Scientist: The target is an unannotated protein from an Actinomycetes bacterium, possibly just one domain of it: MDDSLVARVDLKADRKTRTLIVRSAHWEEQRPTDGVERLTAVVRDAAHWRGLENIVVEDWGDASRDLRRALG

The starting binder is a nanobody: QVQLVESGGGSVQAGGSLRLSCAASGSTISTYIVGWFRQAPGKEREGVAALNVRYGVAYYADSVKGRFTVSLDNAKNTVYLQMNSLKPEDTALYYCAAVKSFPWDIFDPGEYDYWGQGTQVTVSA

Predicted structure:
């Protein structure tokens, strides 16, 4: 079974506000059942690696609401 | 340390397709973020696509969204760039690159540690 992609994202780090901005997030057509968990892990890892205190999810893409809910 | 070799470049007419391969050796590609970059003569190297291989999350530059797709064959330790609807402005030397730490800008070539030698893509009108 080929490894399937989960999502496409556009991330931007804002050093001034110490915020990781998820500018868009779109699900791939054949995402696995744990797609929200995988996407959330990527976003948290990106913020953690760069010492960003905040994560903001903008409203572009069909994965953005699920991601925002999972981040809490 | 990972070593990267690109292949699959060539000449095509506008509207055509090519698939580039980024074969990794020395390390499993799944622990890296892999970026695809291109450089046309007289221009700066620019990022076009990237894949966080562990999680299956992709990133695309605006200029290629909807036309280029990254994918993974983990058994072959290889990342692919499928390029569809090619335009003459896509003509460039294409590189894959890898890094373990998350970049400040995923499309900044300065953030990547390991590089292939490049494969030429030429798109004629």
């Amino acid at each position: 079974m080929d490894d399937s992609l989960v999502a496409r994202v556009d991330l931007k780090a804002d050093r001034k506000t110490r915020t990781l901005i998820v500018r868009s997030a779109h699900w791939e057509e054949q995402r696995p059942t744990d797609g929200v968990e995988r996407l959330t892990a990527v976003v948290r890892d990106a913020a953690h690696w760069r010492g960003l205190e905040n994560i903001v999810v903008e409203d572009w893409g069909d994965a953005s609401r699920d991601l925002r809910r999972a981040l809490g | 340390q990972v070593q990267l070799v690109e292949s699959g470049g060539g000449s095509v007419q506008a509207g055509g397709s090519l698939r580039l391969s980024c074969a990794a050796s020395g390390s499993t590609i799944s622990t890296y973020i892999v970026g695809w970059f291109r450089q046309a003569p007289g221009k700066e190297r620019e990022g076009v696509a990237a894949l966080n291989v562990r999680y299956g999350v992709a990133y695309y530059a605006d200029s290629v969204k909807g036309r280029f797709t990254v994918s993974l064959d983990n058994a072959k330790n290889t990342v692919y760039l499928q390029m569809n609807s090619l335009k003459p402005e896509d003509t460039a030397l294409y590189y894959c690159a890898a890094v373990k730490s998350f970049p400040w800008d995923i499309f900044d070539p300065g953030e990547y540690d390991y590089w292939g030698q490049g494969t030429q893509v030429t798109v004629s009108a």

Where does it sit?

Colleague: Its CDR2 pairs backbone to backbone with target V6, A7 and V9, along a strand and the adjoining loop, and reaches a helix at A41 and V42. CDR3 lies against target A46, W49 and R50. Numbering is sequential along each chain, not by an antibody scheme. All structures and binding outcomes here are computed, and none is measured.

Scientist: What does Y59→F do in the binder's CDR2?

Colleague: Predicted binding is stronger, and this variant becomes the parent. Both rings pack on target V9 and L11, so dropping the hydroxyl plausibly suits these hydrocarbon neighbors. Other contacts shift too: binder N52 meets target V42, while binder Y55 gains target R38 and loses its hydrogen bond to D45.

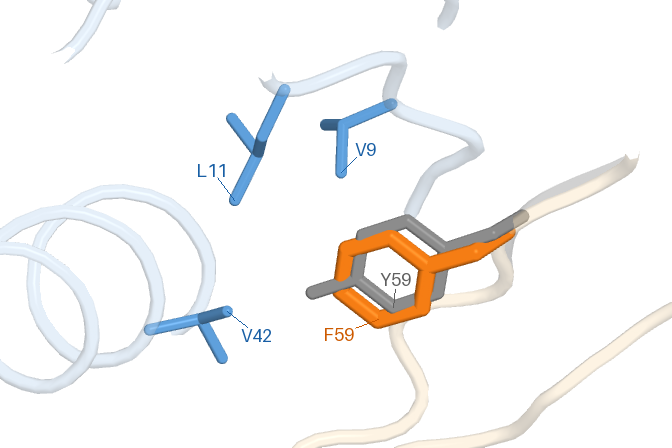
Y59→F with target V9, L11 and V42, showing the old side chain in gray, the new in orange and target residues in blue. Dashes in these pictures mark polar contacts in a single prediction; the text goes by what most predictions agree on, which may be fewer bonds.

Scientist: And K100→S, in CDR3?

Colleague: It scores level with the parent and is not kept. Neither the charged lysine nor the small serine makes a lasting contact with the target.

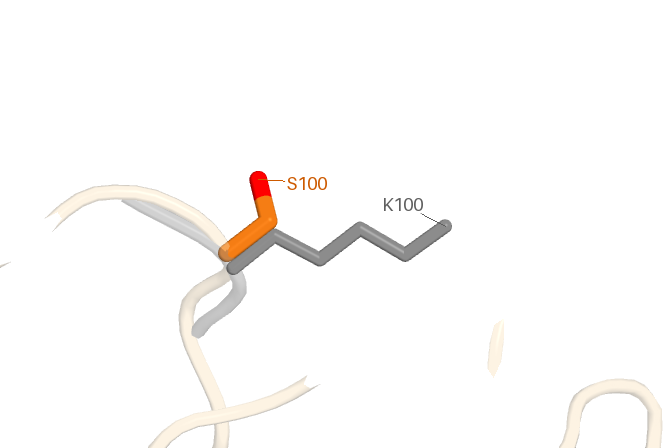
K100→S, with no target residue near enough to draw.

Scientist: What about its neighbor, S101→D?

Colleague: Predicted affinity is about the same, so the parent stays. Aspartate rests on target W49 as serine does. Around target R50, a backbone hydrogen bond passes from binder F102 to W104, F102 gains packing, and binder E111 loses its salt bridge. These shifts may offset one another.

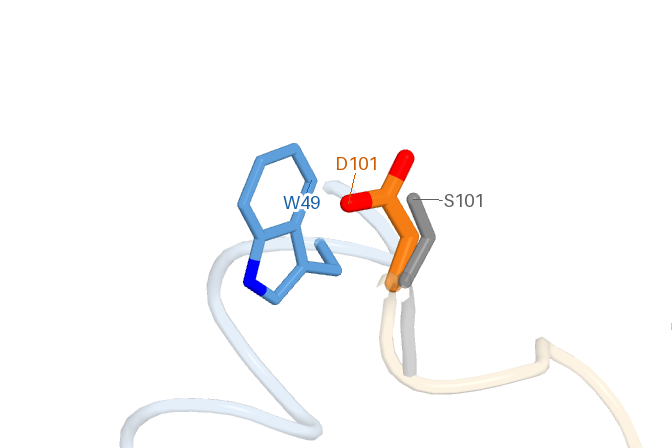
S101→D with target W49.

Scientist: Back in CDR2, how does R54→K fare?

Colleague: Predicted binding holds steady, and the change is dropped. Both side chains are positive, and neither settles against the target.

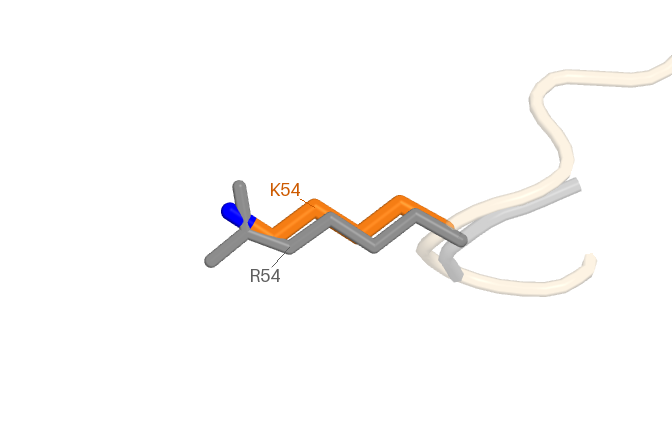
R54→K, with no target residue within drawing range.

Scientist: Suppose the change is L51→F, also in CDR2?

Colleague: Predicted affinity falls sharply. The parent's leucine packs on target L5, but with phenylalanine the binder has no reliable placement. The rigid ring may be too bulky here, though there are no trustworthy contacts to confirm that.

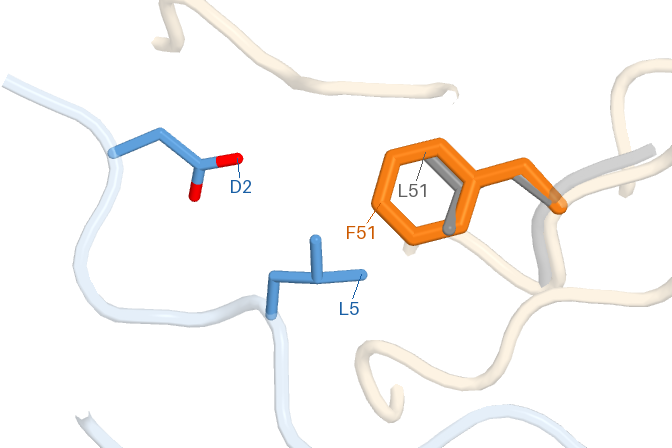
L51→F with target D2 and L5.

Scientist: What happens with F102→G in CDR3?

Colleague: That variant scores far below the parent. The ring covers target L11, V42, A46 and W49, a hydrophobic patch spanning strand and helix, and its backbone hydrogen-bonds to R50. With glycine, the complex cannot be modelled with confidence. Losing the ring probably uncovers the patch and loosens the loop.

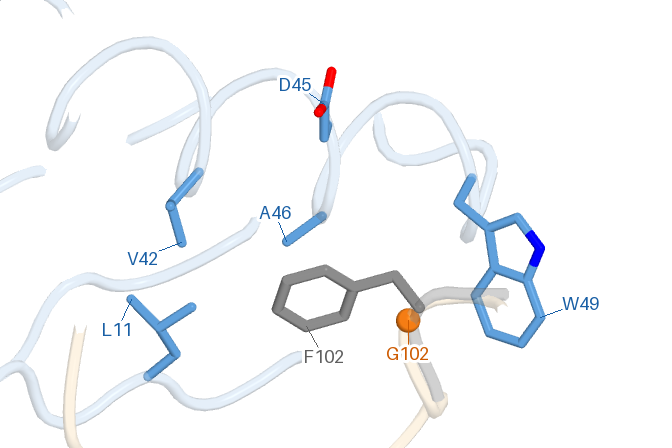
F102→G with target L11, V42, D45, A46 and W49.

Scientist: How about A58→L, in CDR2?

Colleague: Predicted binding is much stronger, making this the new parent. Alanine offers only backbone hydrogen bonds to target A7 and V9. Leucine keeps them and adds packing on L5, R8 and E28; even charged residues have hydrocarbon stems to lean on. That extra cover likely explains the gain, which comes despite a lost salt bridge between binder K65 and target D10.

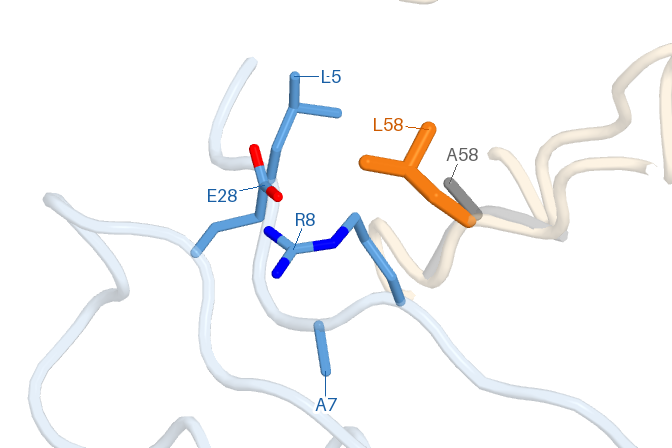
A58→L with target L5, A7, R8 and E28.

Scientist: What does K100→S do on this parent?

Colleague: Predicted affinity hardly moves, so lysine stays. Position 100 still has no steady partner. The bridge from binder K65 to target D10 returns without evident benefit.

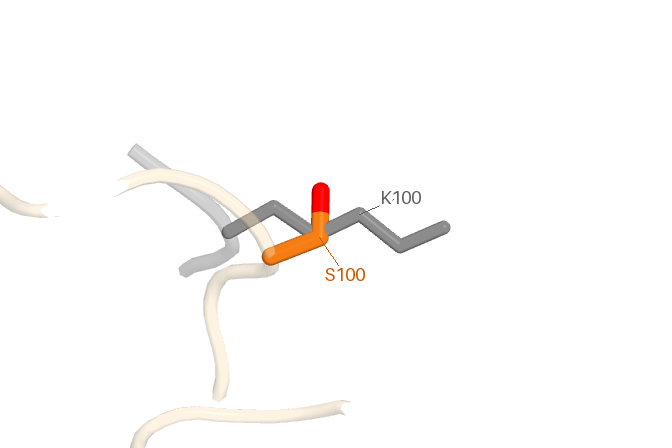
K100→S, with no target residue close enough to show.

Scientist: And P103→I, in CDR3?

Colleague: Predicted binding is far weaker. Proline only grazes target R50, and isoleucine only grazes W49. Elsewhere, binder W104 loses its packing on target L52, and binder N74 loses a backbone hydrogen bond to target D3. Proline restricts the backbone, so it may hold the loop in a useful shape.

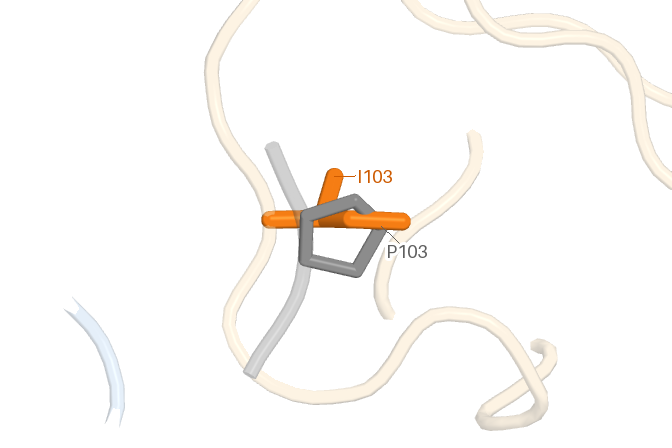
P103→I, with the old binder laid onto the new pose and no target residue near enough to draw.

Scientist: How does R54→K do now?

Colleague: It scores about even with the parent and is set aside. Arginine has no steady contact, and lysine merely brushes target M1.

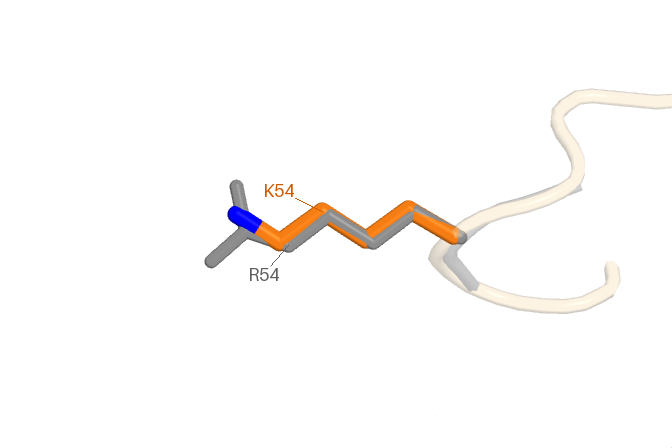
R54→K, with no target residue close enough to appear.

Scientist: What about P103→K?

Colleague: Predicted affinity falls steeply. Lysine just skims target W49 and R50, binder F102 loses target L11, and N74 again loses its backbone bond to target D3. A positive charge near R50 might hurt, but uncharged isoleucine also does badly, so losing proline's shape is the likelier shared cause.

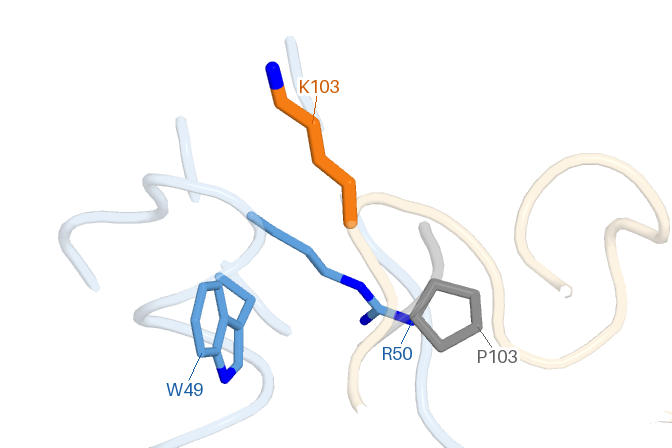
P103→K with target W49 and R50.

Scientist: In CDR2, what comes of G56→L?

Colleague: Predicted binding is weaker, so glycine stays. Leucine keeps the backbone hydrogen bond to target V6 and adds packing on D3, S4 and L5, but binder N74 loses its backbone bond to D3. Perhaps the side chain displaces the target's N-terminal loop, or this bend needs glycine's flexibility. More contact does not guarantee a better design.

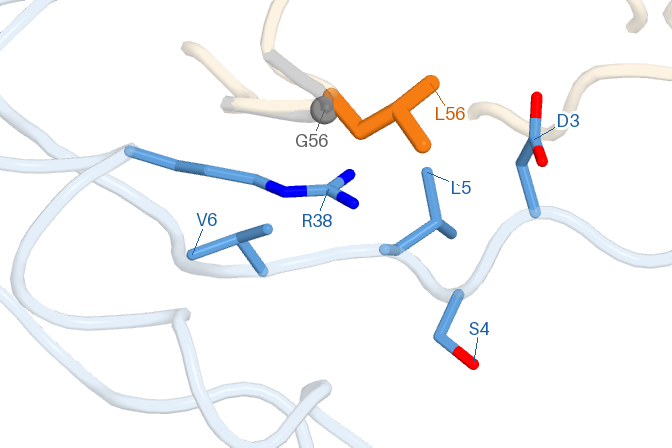
G56→L with target D3, S4, L5, V6 and R38.

Scientist: And L58→R?

Colleague: The variant scores far below the parent. Leucine lies on target L5, R8 and E28, whereas arginine leaves the binder's position uncertain. It could in principle pair with E28, but it would also bring positive charge near R8. Set beside alanine and leucine, this suggests the spot rewards uncharged bulk.

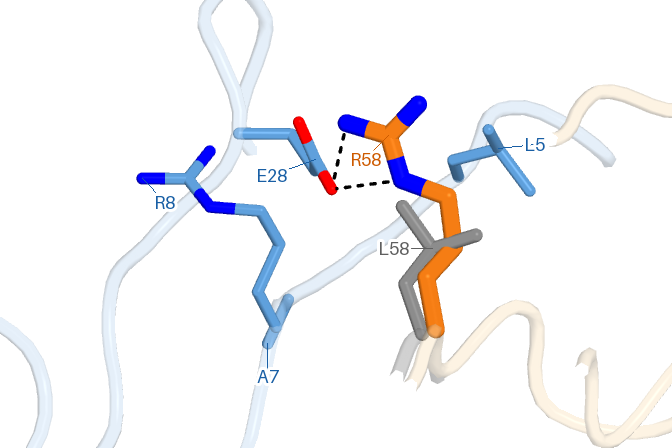
L58→R with target L5, A7, R8 and E28.

Scientist: What does R54→H give?

Colleague: Predicted binding is essentially unchanged, and the parent stands. Histidine, like arginine, forms no lasting target contact, so this position seems tolerant of the swaps tried.

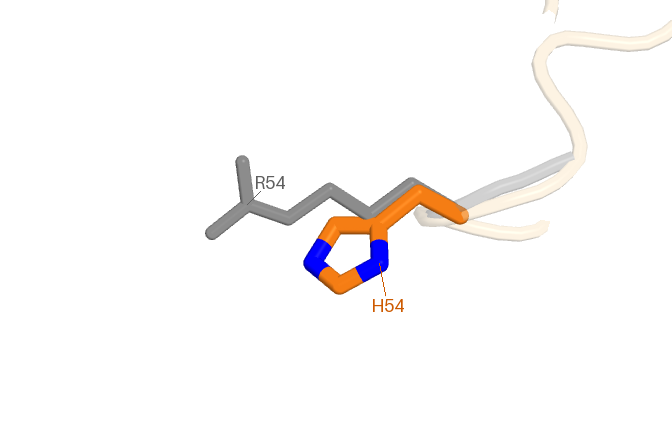
R54→H, with no target residue near enough to show.

Scientist: Next door, how does Y55→S fare?

Colleague: Predicted affinity falls a long way. Tyrosine lies on the target helix at R38, A41 and V42, while serine makes only glancing contact with V6, R38 and V42. Binder N52 also loses V42. Serine retains a hydroxyl, so the broad ring is probably what matters.

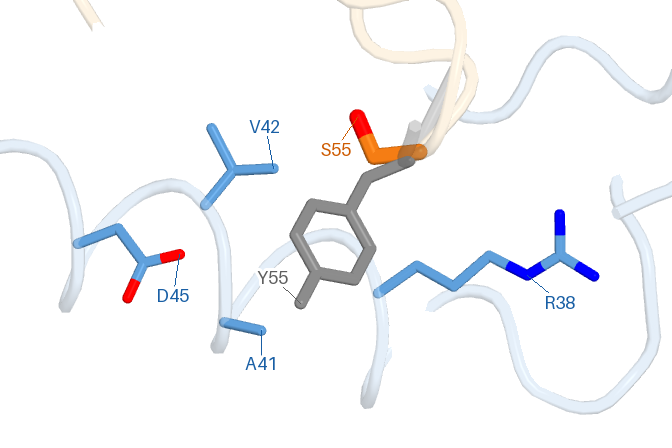
Y55→S with target R38, A41, V42 and D45.

Scientist: And V57→Y, in the same loop?

Colleague: Predicted binding is much weaker. Valine nestles among target V9, L39 and V42, where strand meets helix, and tyrosine yields no dependable pose. The space is probably too tight for a large ring with a polar tip.

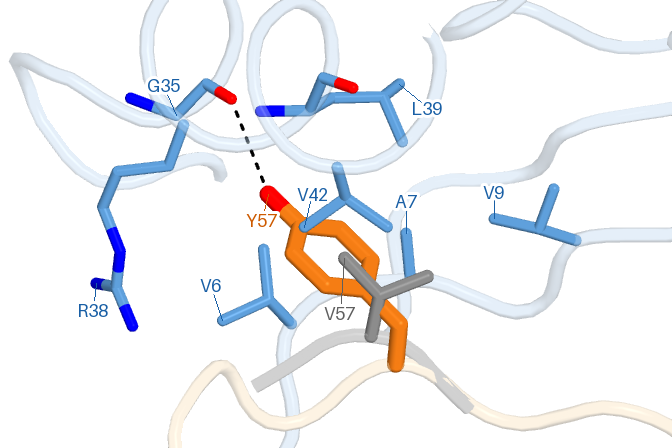
V57→Y with target V6, A7, V9, G35, R38, L39 and V42.

Scientist: What about N52→V, also in CDR2?

Colleague: It scores above the parent and is carried forward. Both residues pack on target V42, and no other contact changes. The gain plausibly comes from replacing a polar amide, which is costly to shield from water, with hydrocarbon against a hydrophobic neighbor.

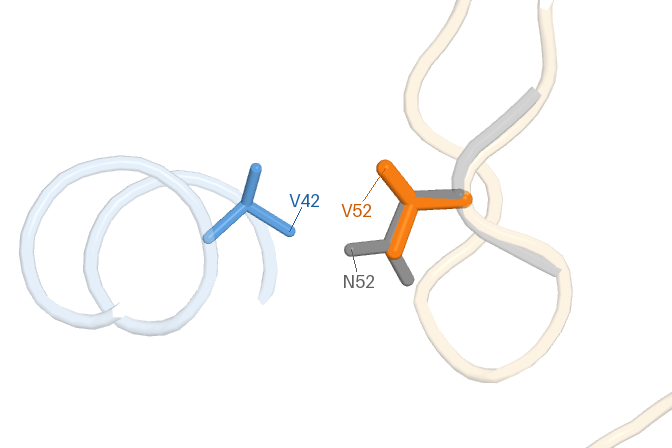
N52→V with target V42.

Scientist: Which design is best overall?

Colleague: The one combining Y59→F, A58→L and N52→V. Its predicted binding is far stronger than the starting nanobody's, and its interface is modelled with confidence: QVQLVESGGGSVQAGGSLRLSCAASGSTISTYIVGWFRQAPGKEREGVAALVVRYGVLFYADSVKGRFTVSLDNAKNTVYLQMNSLKPEDTALYYCAAVKSFPWDIFDPGEYDYWGQGTQVTVSA

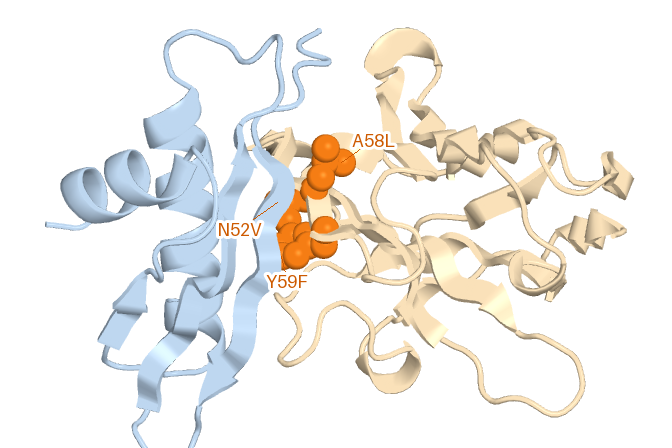
The whole final complex, with the target pale blue, the binder pale orange and side chains that differ from the start as orange spheres.

Scientist: So what does this target want from a binder?

Colleague: The predictions favor a CDR2 that pairs with the target's backbone at V6, A7 and V9 and carries well-fitted hydrophobic side chains. That means binder V52 against target V42, compact V57 between strand and helix, L58 over target L5, R8 and E28, and F59 on V9 and L11. They also favor aromatic rings at binder 55, along the helix, and 102, on the patch around target A46 and W49. Binder G56 and P103 are best kept, probably for backbone shape.

They disfavor large rings at binder 51 and 57, arginine at 58, and stripping the rings from 55 or 102. The changes tried at 54, 100 and 101 make little difference to predicted binding.